Student: The target is the phosphatase NudJ.

Target sequence: MNSFEPHITVATVVEQDGRLLFVREHQDGELVLNQPAGHVEFGEDLMQAAYRETLEETAWQVEVTDLLGWYIFQPFKGAGVYYRACFVARPLKHDPRQKLDRGIEEAVWLTPQELSALQAEHRSPLVARCVSDYLSGRRLPLDSIYQHPWPLQQG

Starting binder sequence: SEFDPSDEEAFDQFVEYYGEDELERMAAIVDAAGGQADTPEAEAELWIVGLWRRFRRKLEREAQ

Folding the sequences together gives this model.
Amino acid sequence: MNSFEPHITVATVVEQDGRLLFVREHQDGELVLNQPAGHVEFGEDLMQAAYRETLEETAWQVEVTDLLGWYIFQPFKGAGVYYRACFVARPLKHDPRQKLDRGIEEAVWLTPQELSALQAEHRSPLVARCVSDYLSGRRLPLDSIYQHPWPLQQG
Amino acid sequence: SEFDPSDEEAFDQFVEYYGEDELERMAAIVDAAGGQADTPEAEAELWIVGLWRRFRRKLEREAQ
């Protein structure tokens, strides 16, 4: 069977006081920068996943307000293909008692300039692209994504 | 996390696709630019070289 099984992920762009929220996370024993991001889990819609990943990786509770867009990335030929749904979210509350997900070293707030100066540490080209699109004012309504009600619990 | 390129089979395909000579050439360009890139092509090379080097370091650590 030659089925294509892409990675479906979510990410958030979160801004506070001119700074954007990132994570320093471990990749192959080294630290890289990314938006709060990760795979959608069974039973979640995309916005629930975005909220969960942001909370788990940064200890911030957020309100998802817009879809920034879809970002499709294949790291290199032969690698899996990632479909990232990137959202815009507003910070609500930081929970300093929240234990960060395994693999996350810390959450950091950076200006776009500080992020650009760390370009060699970006986990992927999508990190900078999502910031650029956000700063340009790109916003799509959340209802651009239709989720049909989950099927009845079928186990 | 969102992306994990550490699959050994995928890494072998990665190295085979670019070739070590080309990866070394990209690395020299990236180093000369001080790890900065301001075009899509340069951004791609920066990321490719970074990934290649991280994989090599991982494999070296695991071989010990």

Tutor: Every structure and every effect on binding here is a computational prediction, not a measurement.

Student: What would you expect if p.Ser6Met were applied to the binder?

Tutor: Expect much stronger predicted binding. The starting design cannot be placed reliably on the target, whereas this variant can, with Met6, in the binder's opening loop, resting against target Phe76. A long, nonpolar side chain plausibly suits that aromatic ring better than a small, polar serine. This becomes the current lead.

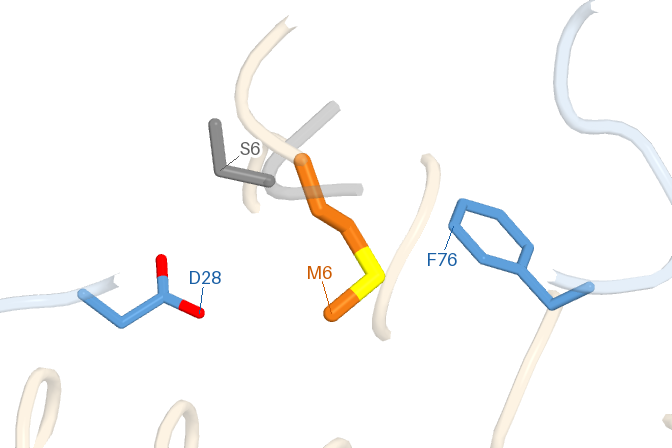
The p.Ser6Met substitution beside target Asp28 and Phe76, with the old side chain gray, the new one orange and target residues blue. In every panel, a dashed line is a polar contact in that particular model; the text follows the consensus of the predictions, so the two can differ.

Student: Does p.Met6Pro with p.Tyr17Asp favour binding or disfavour it?

Tutor: The pair disfavours it in the model. Pro6 still meets target Phe76, but in the binder's first helix, Asp17 hardly reaches target Lys77, which Tyr17 lies against. Binder Ser1 gains a hydrogen bond to target Arg123, evidently too little to compensate. Either substitution could be responsible, and neither is kept.

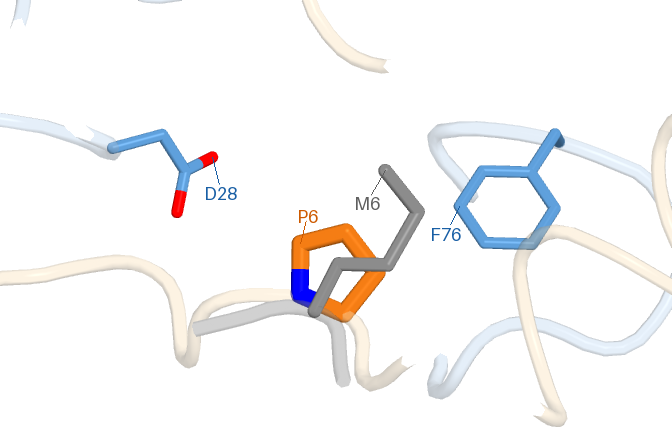
The p.Met6Pro substitution with target Asp28 and Phe76.

Student: Does p.Ala37Asn do anything to binding at all?

Tutor: Yes, it is predicted to weaken it. The backbone of binder Ala37, in a loop, hydrogen-bonds to target Gln119, while Asn37 only grazes that residue. Contacts with target Phe76 and Ala120 also go, although binder Arg54 gains some, including a salt bridge to target Glu30. The larger side chain may shift how the binder sits, and Ala37 stays.

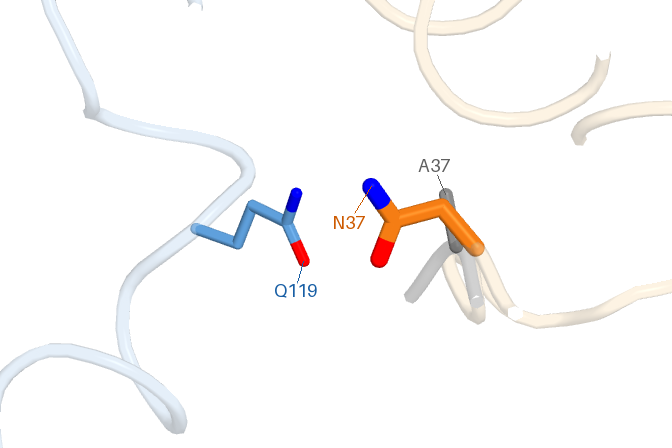
The p.Ala37Asn substitution with target Gln119.

Student: Rate p.Phe55Tyr as positive, negative or null for affinity.

Tutor: Null, most likely, by the prediction. Phe55, in the binder's third helix, leans on target Asp28, and Tyr55 only brushes it. A ring against a carboxylate probably contributes little to begin with. The current lead is unchanged.

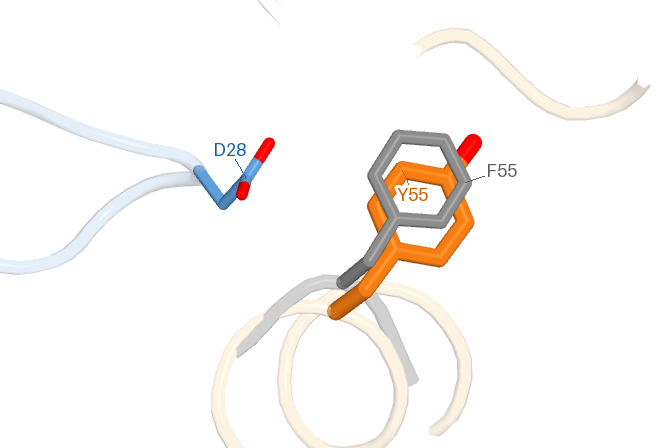
The p.Phe55Tyr substitution with target Asp28.

Student: True or false: p.Phe55Glu would boost the binder's affinity.

Tutor: False; predicted affinity goes down. Glu55 replaces the ring with a negative charge close to target Asp28, so repulsion is a likely cause. Binder Leu46 and Arg54 also lose their packing against target Ala120 and Val32, respectively. The variant is set aside.

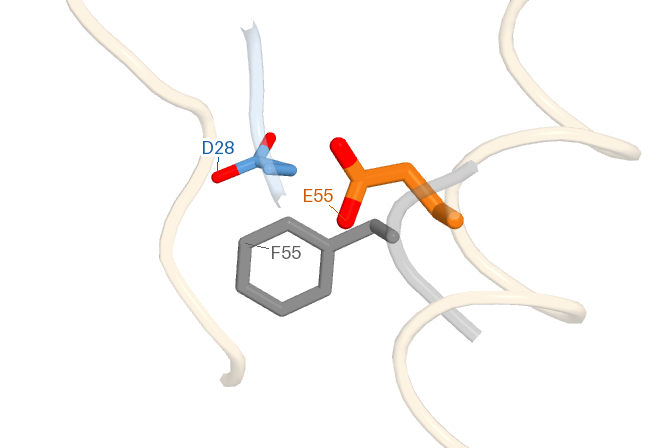
The p.Phe55Glu substitution with target Asp28.

Student: Compare the p.Glu2His variant with the current lead: which binds more tightly?

Tutor: The current lead, by a wide predicted margin. Glu2, in the binder's opening loop, forms a salt bridge with target Arg84, hydrogen-bonds to target Thr9 and Asn34, and nestles against target Ala37, while its backbone bonds to target His39. His2 trades all that for contact with target Arg123. Its mostly neutral ring presumably cannot replace a carboxylate serving several partners at once. Glu2 stays.

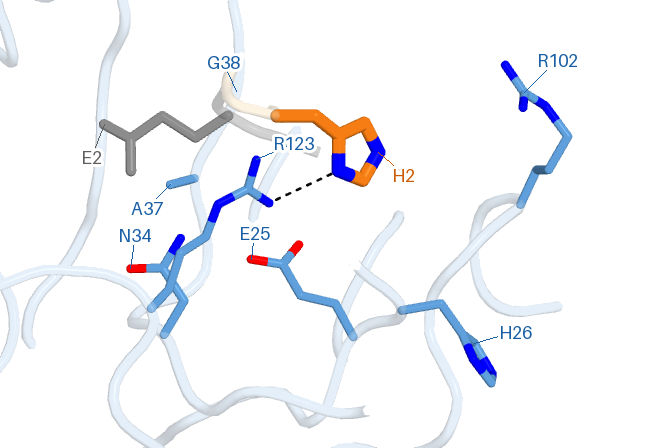
The p.Glu2His substitution with nearby target residues, including Glu25, Asn34, Ala37 and Arg123.

Student: What would you expect from p.Glu2Arg together with p.Lys58Thr?

Tutor: Expect far weaker binding; the model no longer settles on a reliable placement. Arg2 would bring a positive charge toward target Arg84, and Thr58 shortens a third-helix side chain that touches target Asp28. The histidine result makes position 2 the likelier culprit, but this pair cannot separate the effects. Both are dropped.

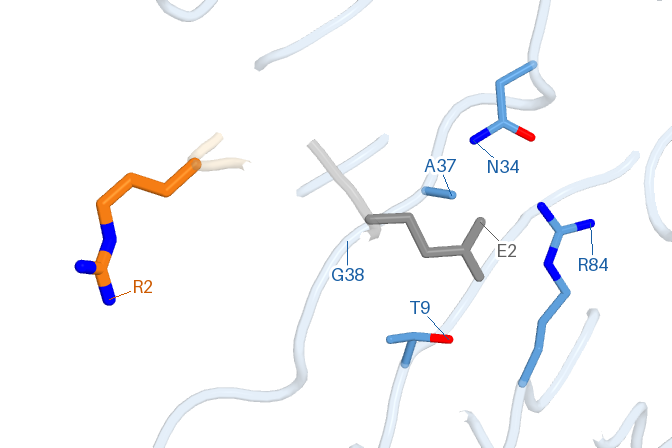
The p.Glu2Arg substitution, laid onto the current lead's pose, with target Thr9, Asn34, Ala37, Gly38 and Arg84.

Student: Does p.Trp47His with p.Phe55Tyr favour binding or disfavour it?

Tutor: It favours it strongly in the prediction, and both enter the current lead. Trp47, in the binder's third helix, spreads across target Phe73, Pro75, Arg123, Ser124 and Pro125. His47 packs against just Phe73 and Pro125, but preserves the hydrogen bond to the Pro75 backbone. Tyr55 rests on target Asp28, as Phe55 does.

Since p.Phe55Tyr alone is neutral, His47 probably drives the gain. Fewer contacts don't explain an improvement by themselves; perhaps the smaller ring fits more comfortably.

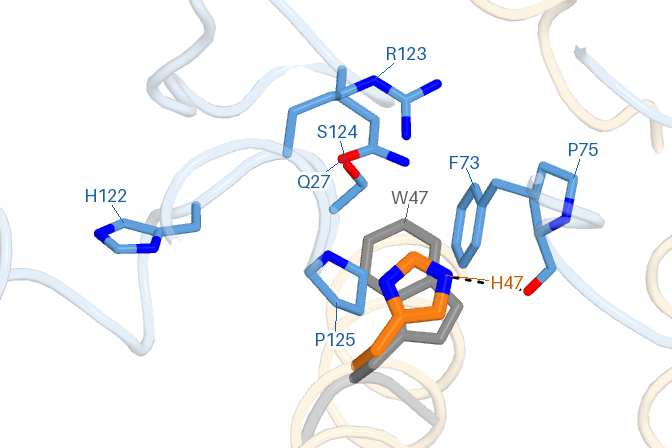
The p.Trp47His substitution with nearby target residues, including Phe73, Pro75, Arg123, Ser124 and Pro125.

Student: Does combining p.Tyr17Glu and p.Ala44Met do anything to binding?

Tutor: Yes, it strengthens predicted binding, and both are carried forward. In the third helix, Ala44 has no consistent partner, whereas Met44 reaches target Phe73, adding nonpolar contact. Glu17 largely gives up the tyrosine's contact with target Lys77, and binder Leu51 eases off target Phe76. Meanwhile, binder Ser1, Glu2 and Asp4 gain hydrogen bonds to target Glu57, Ala37 and His39, respectively. Met44 is an appealing explanation, but neither substitution is seen alone.

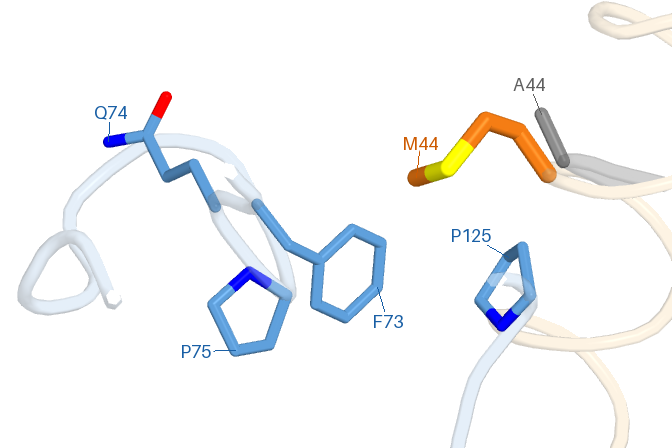
The p.Ala44Met substitution with target Phe73, Gln74, Pro75 and Pro125.

Student: Is p.Lys58Arg positive, negative or null for affinity?

Tutor: Most likely null, as modelled. Both side chains lie against target Asp28 and form a salt bridge with it, so either positive group seems to serve. The current lead keeps Lys58.

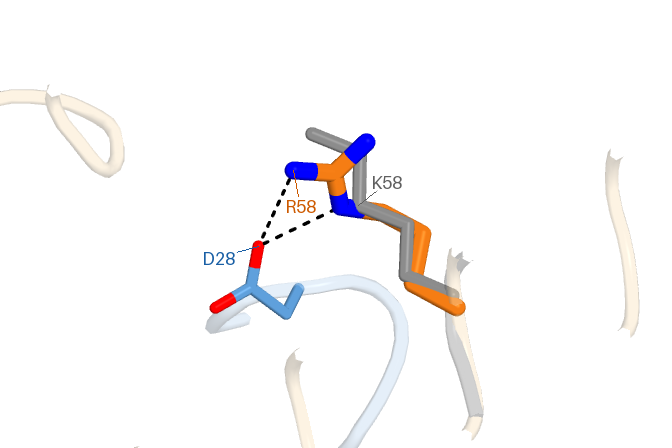
The p.Lys58Arg substitution with target Asp28.

Student: True or false: p.Asp4Gly with p.Met6Pro would boost affinity.

Tutor: False; computed affinity falls sharply. Binder Asp4 hydrogen-bonds to target His39 and, through its backbone, to target Tyr82; Gly4 makes neither bond. Pro6 loses the methionine's hold on target Phe76, and binder Gln36 loses its bond to target Ser116. Glycine loosens a backbone and proline constrains it, so together they may reshape the opening loop. Neither is kept.

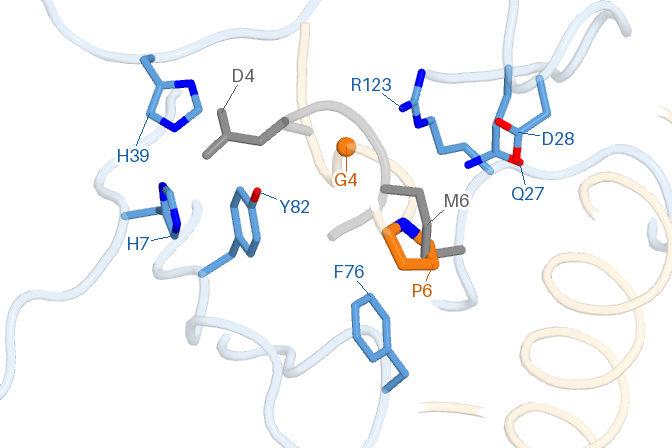
The p.Asp4Gly and p.Met6Pro substitutions with nearby target residues, including His39, Phe76, Tyr82 and Arg123.

Student: Which binds more tightly, the current lead or a variant with p.His47Phe and p.Arg61Phe?

Tutor: The current lead is predicted to. Phe47 touches more of the target, adding Arg123 and Ser124, but its ring cannot hydrogen-bond to the target's Pro75 backbone. Late in the third helix, Phe61 loses the arginine's salt bridge to target Glu30 and its bond to the backbone of target Asp28. Binder Phe14 and Arg54 lose contacts too, though Leu51 regains one. The lost polar bonds may explain the decline, and the pair is dropped.

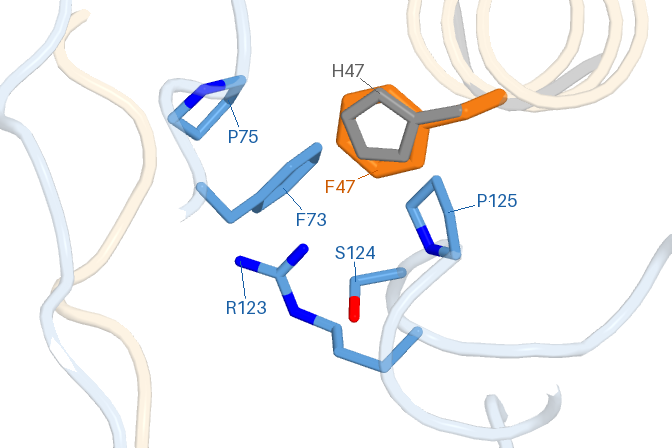
The p.His47Phe substitution with target Phe73, Pro75, Arg123, Ser124 and Pro125.

Student: What would you expect from p.Leu51Val?

Tutor: Expect roughly unchanged binding. In the current lead, third-helix Leu51 only skims target Gln27, Pro75, Phe76 and Arg123, and the shorter Val51 skims just Gln27. There is apparently little to lose by trimming it. Leu51 stays.

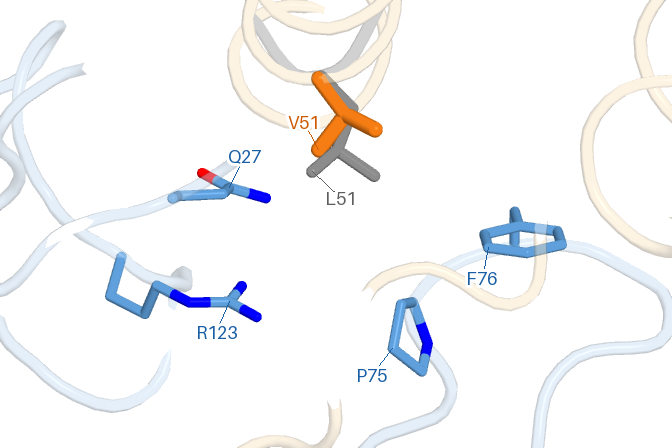
The p.Leu51Val substitution with target Gln27, Pro75, Phe76 and Arg123.

Student: Does p.His47Asn favour binding or disfavour it?

Tutor: Neither, the prediction suggests. Asn47 gives up packing against target Phe73 and Pro75, yet keeps the Pro75 backbone hydrogen bond and contact with target Pro125. A modestly sized hydrogen-bond donor may be what matters: tryptophan donates but is bulky, while phenylalanine cannot donate. The current lead retains His47.

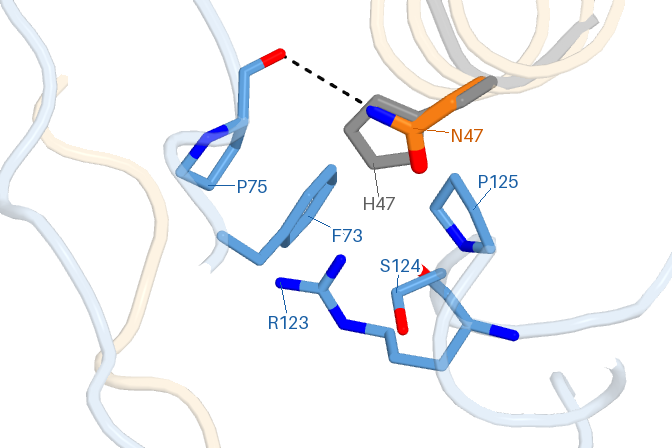
The p.His47Asn substitution with target Phe73, Pro75, Arg123, Ser124 and Pro125.

Student: Does p.Lys58Arg with p.Arg61Val do anything to binding?

Tutor: Not really; it is neutral in the model and isn't adopted. Arg58 preserves the salt bridge to target Asp28, while Val61 loses the arginine's bonds to target Asp28 and Glu30. Those bonds seem dispensable here, perhaps because binder Arg57 also pairs with Glu30 in the current lead. That casts some suspicion on Phe47 in the earlier double-phenylalanine variant.

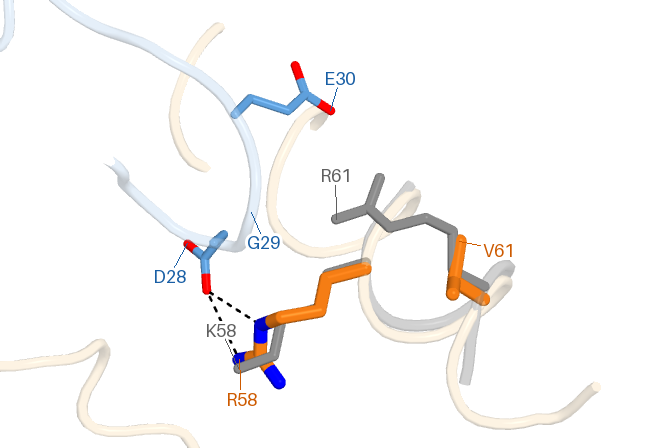
The p.Lys58Arg and p.Arg61Val substitutions with target Asp28, Gly29 and Glu30.

Student: Rate p.Glu2Thr with p.Arg61Gln as positive, negative or null.

Tutor: Negative, most likely, for predicted affinity. Thr2 hydrogen-bonds to target Glu25 and Glu57, abandoning the glutamate's links to target Thr9, Asn34 and Arg84. Binder Phe3 comes away from target Phe73, Tyr82 and Ser124, and binder Glu8 approaches the like-charged target Asp28. Gln61 loses the arginine's bonds, but so does valine without evident cost, which points toward position 2. The current lead stands.

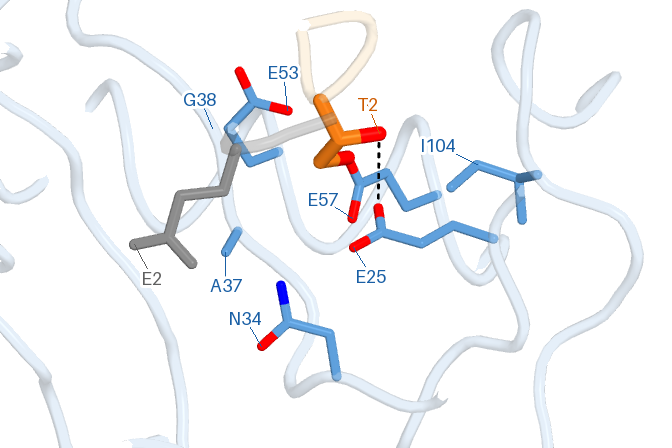
The p.Glu2Thr substitution with nearby target residues, including Glu25, Asn34, Ala37 and Glu57.

Student: True or false: p.Glu43Leu with p.His47Phe would boost affinity.

Tutor: False; modelled affinity goes down. Third-helix Glu43 rests on target Pro125, whereas Leu43 meets target Gln119 instead. Phe47 again gains packing but loses the bond to the target's Pro75 backbone. Binder Asp4 also swaps target His39 for His7, and binder Phe14 leaves target Lys77. Two declines sharing Phe47 suggest that its missing bond matters, though neither isolates it. Both substitutions are left out.

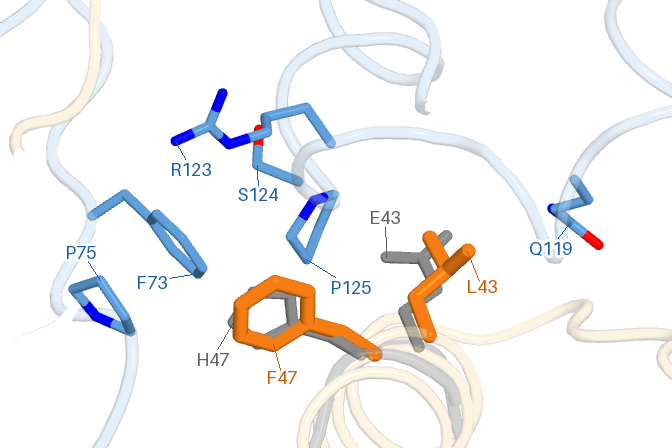
The p.His47Phe and p.Glu43Leu substitutions with target Phe73, Pro75, Gln119, Arg123, Ser124 and Pro125.

Student: Compare the p.Gln36His variant with the current lead: which binds more tightly?

Tutor: Neither; they look equivalent in the prediction. Gln36, in a binder loop, hydrogen-bonds to the backbone of target Ser116, while His36 merely brushes target Gln119. That bond seems to add little, perhaps because water can replace it. Gln36 stays.

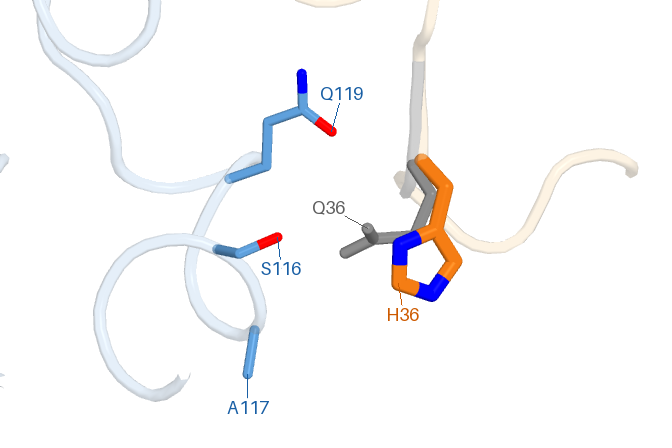
The p.Gln36His substitution with target Ser116, Ala117 and Gln119.

Student: Which design comes out best overall?

Tutor: The one carrying p.Ser6Met, p.Tyr17Glu, p.Ala44Met, p.Trp47His and p.Phe55Tyr. Its predicted binding is far better than the starting design's, and its interface is modelled with confidence.

Final sequence: SEFDPMDEEAFDQFVEEYGEDELERMAAIVDAAGGQADTPEAEMELHIVGLWRRYRRKLEREAQ

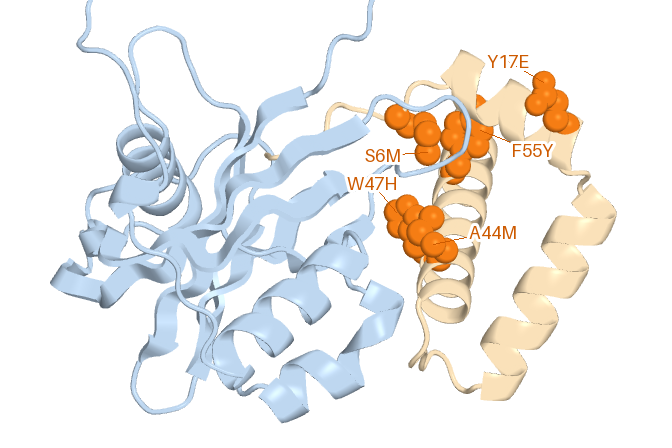
The whole final complex, with the target pale blue, the binder pale orange and side chains that differ from the start as orange spheres.

Student: So what does this target want from a binder?

Tutor: The predictions favour an opening loop anchored by glutamate at position 2, engaging target Thr9, Asn34 and Arg84, with binder Phe3 against target Phe73 and Tyr82, and binder Asp4 bonded to target His39. They favour nonpolar cover for target Phe76, supplied by binder Met6 alongside Ala10, Phe11, Phe14 and Ile48, and possibly methionine at 44 for target Phe73. At 47, they prefer a compact donor, histidine or asparagine, for the target's Pro75 backbone.

Positive side chains on the third helix complement target Asp28 and Glu30, although binder Arg61 appears replaceable, as do Gln36 and Leu51. The predictions argue against replacing binder Glu2, combining glycine at 4 with proline at 6, putting asparagine at 37 or a large aromatic at 47, and placing a negative charge at 55 beside target Asp28.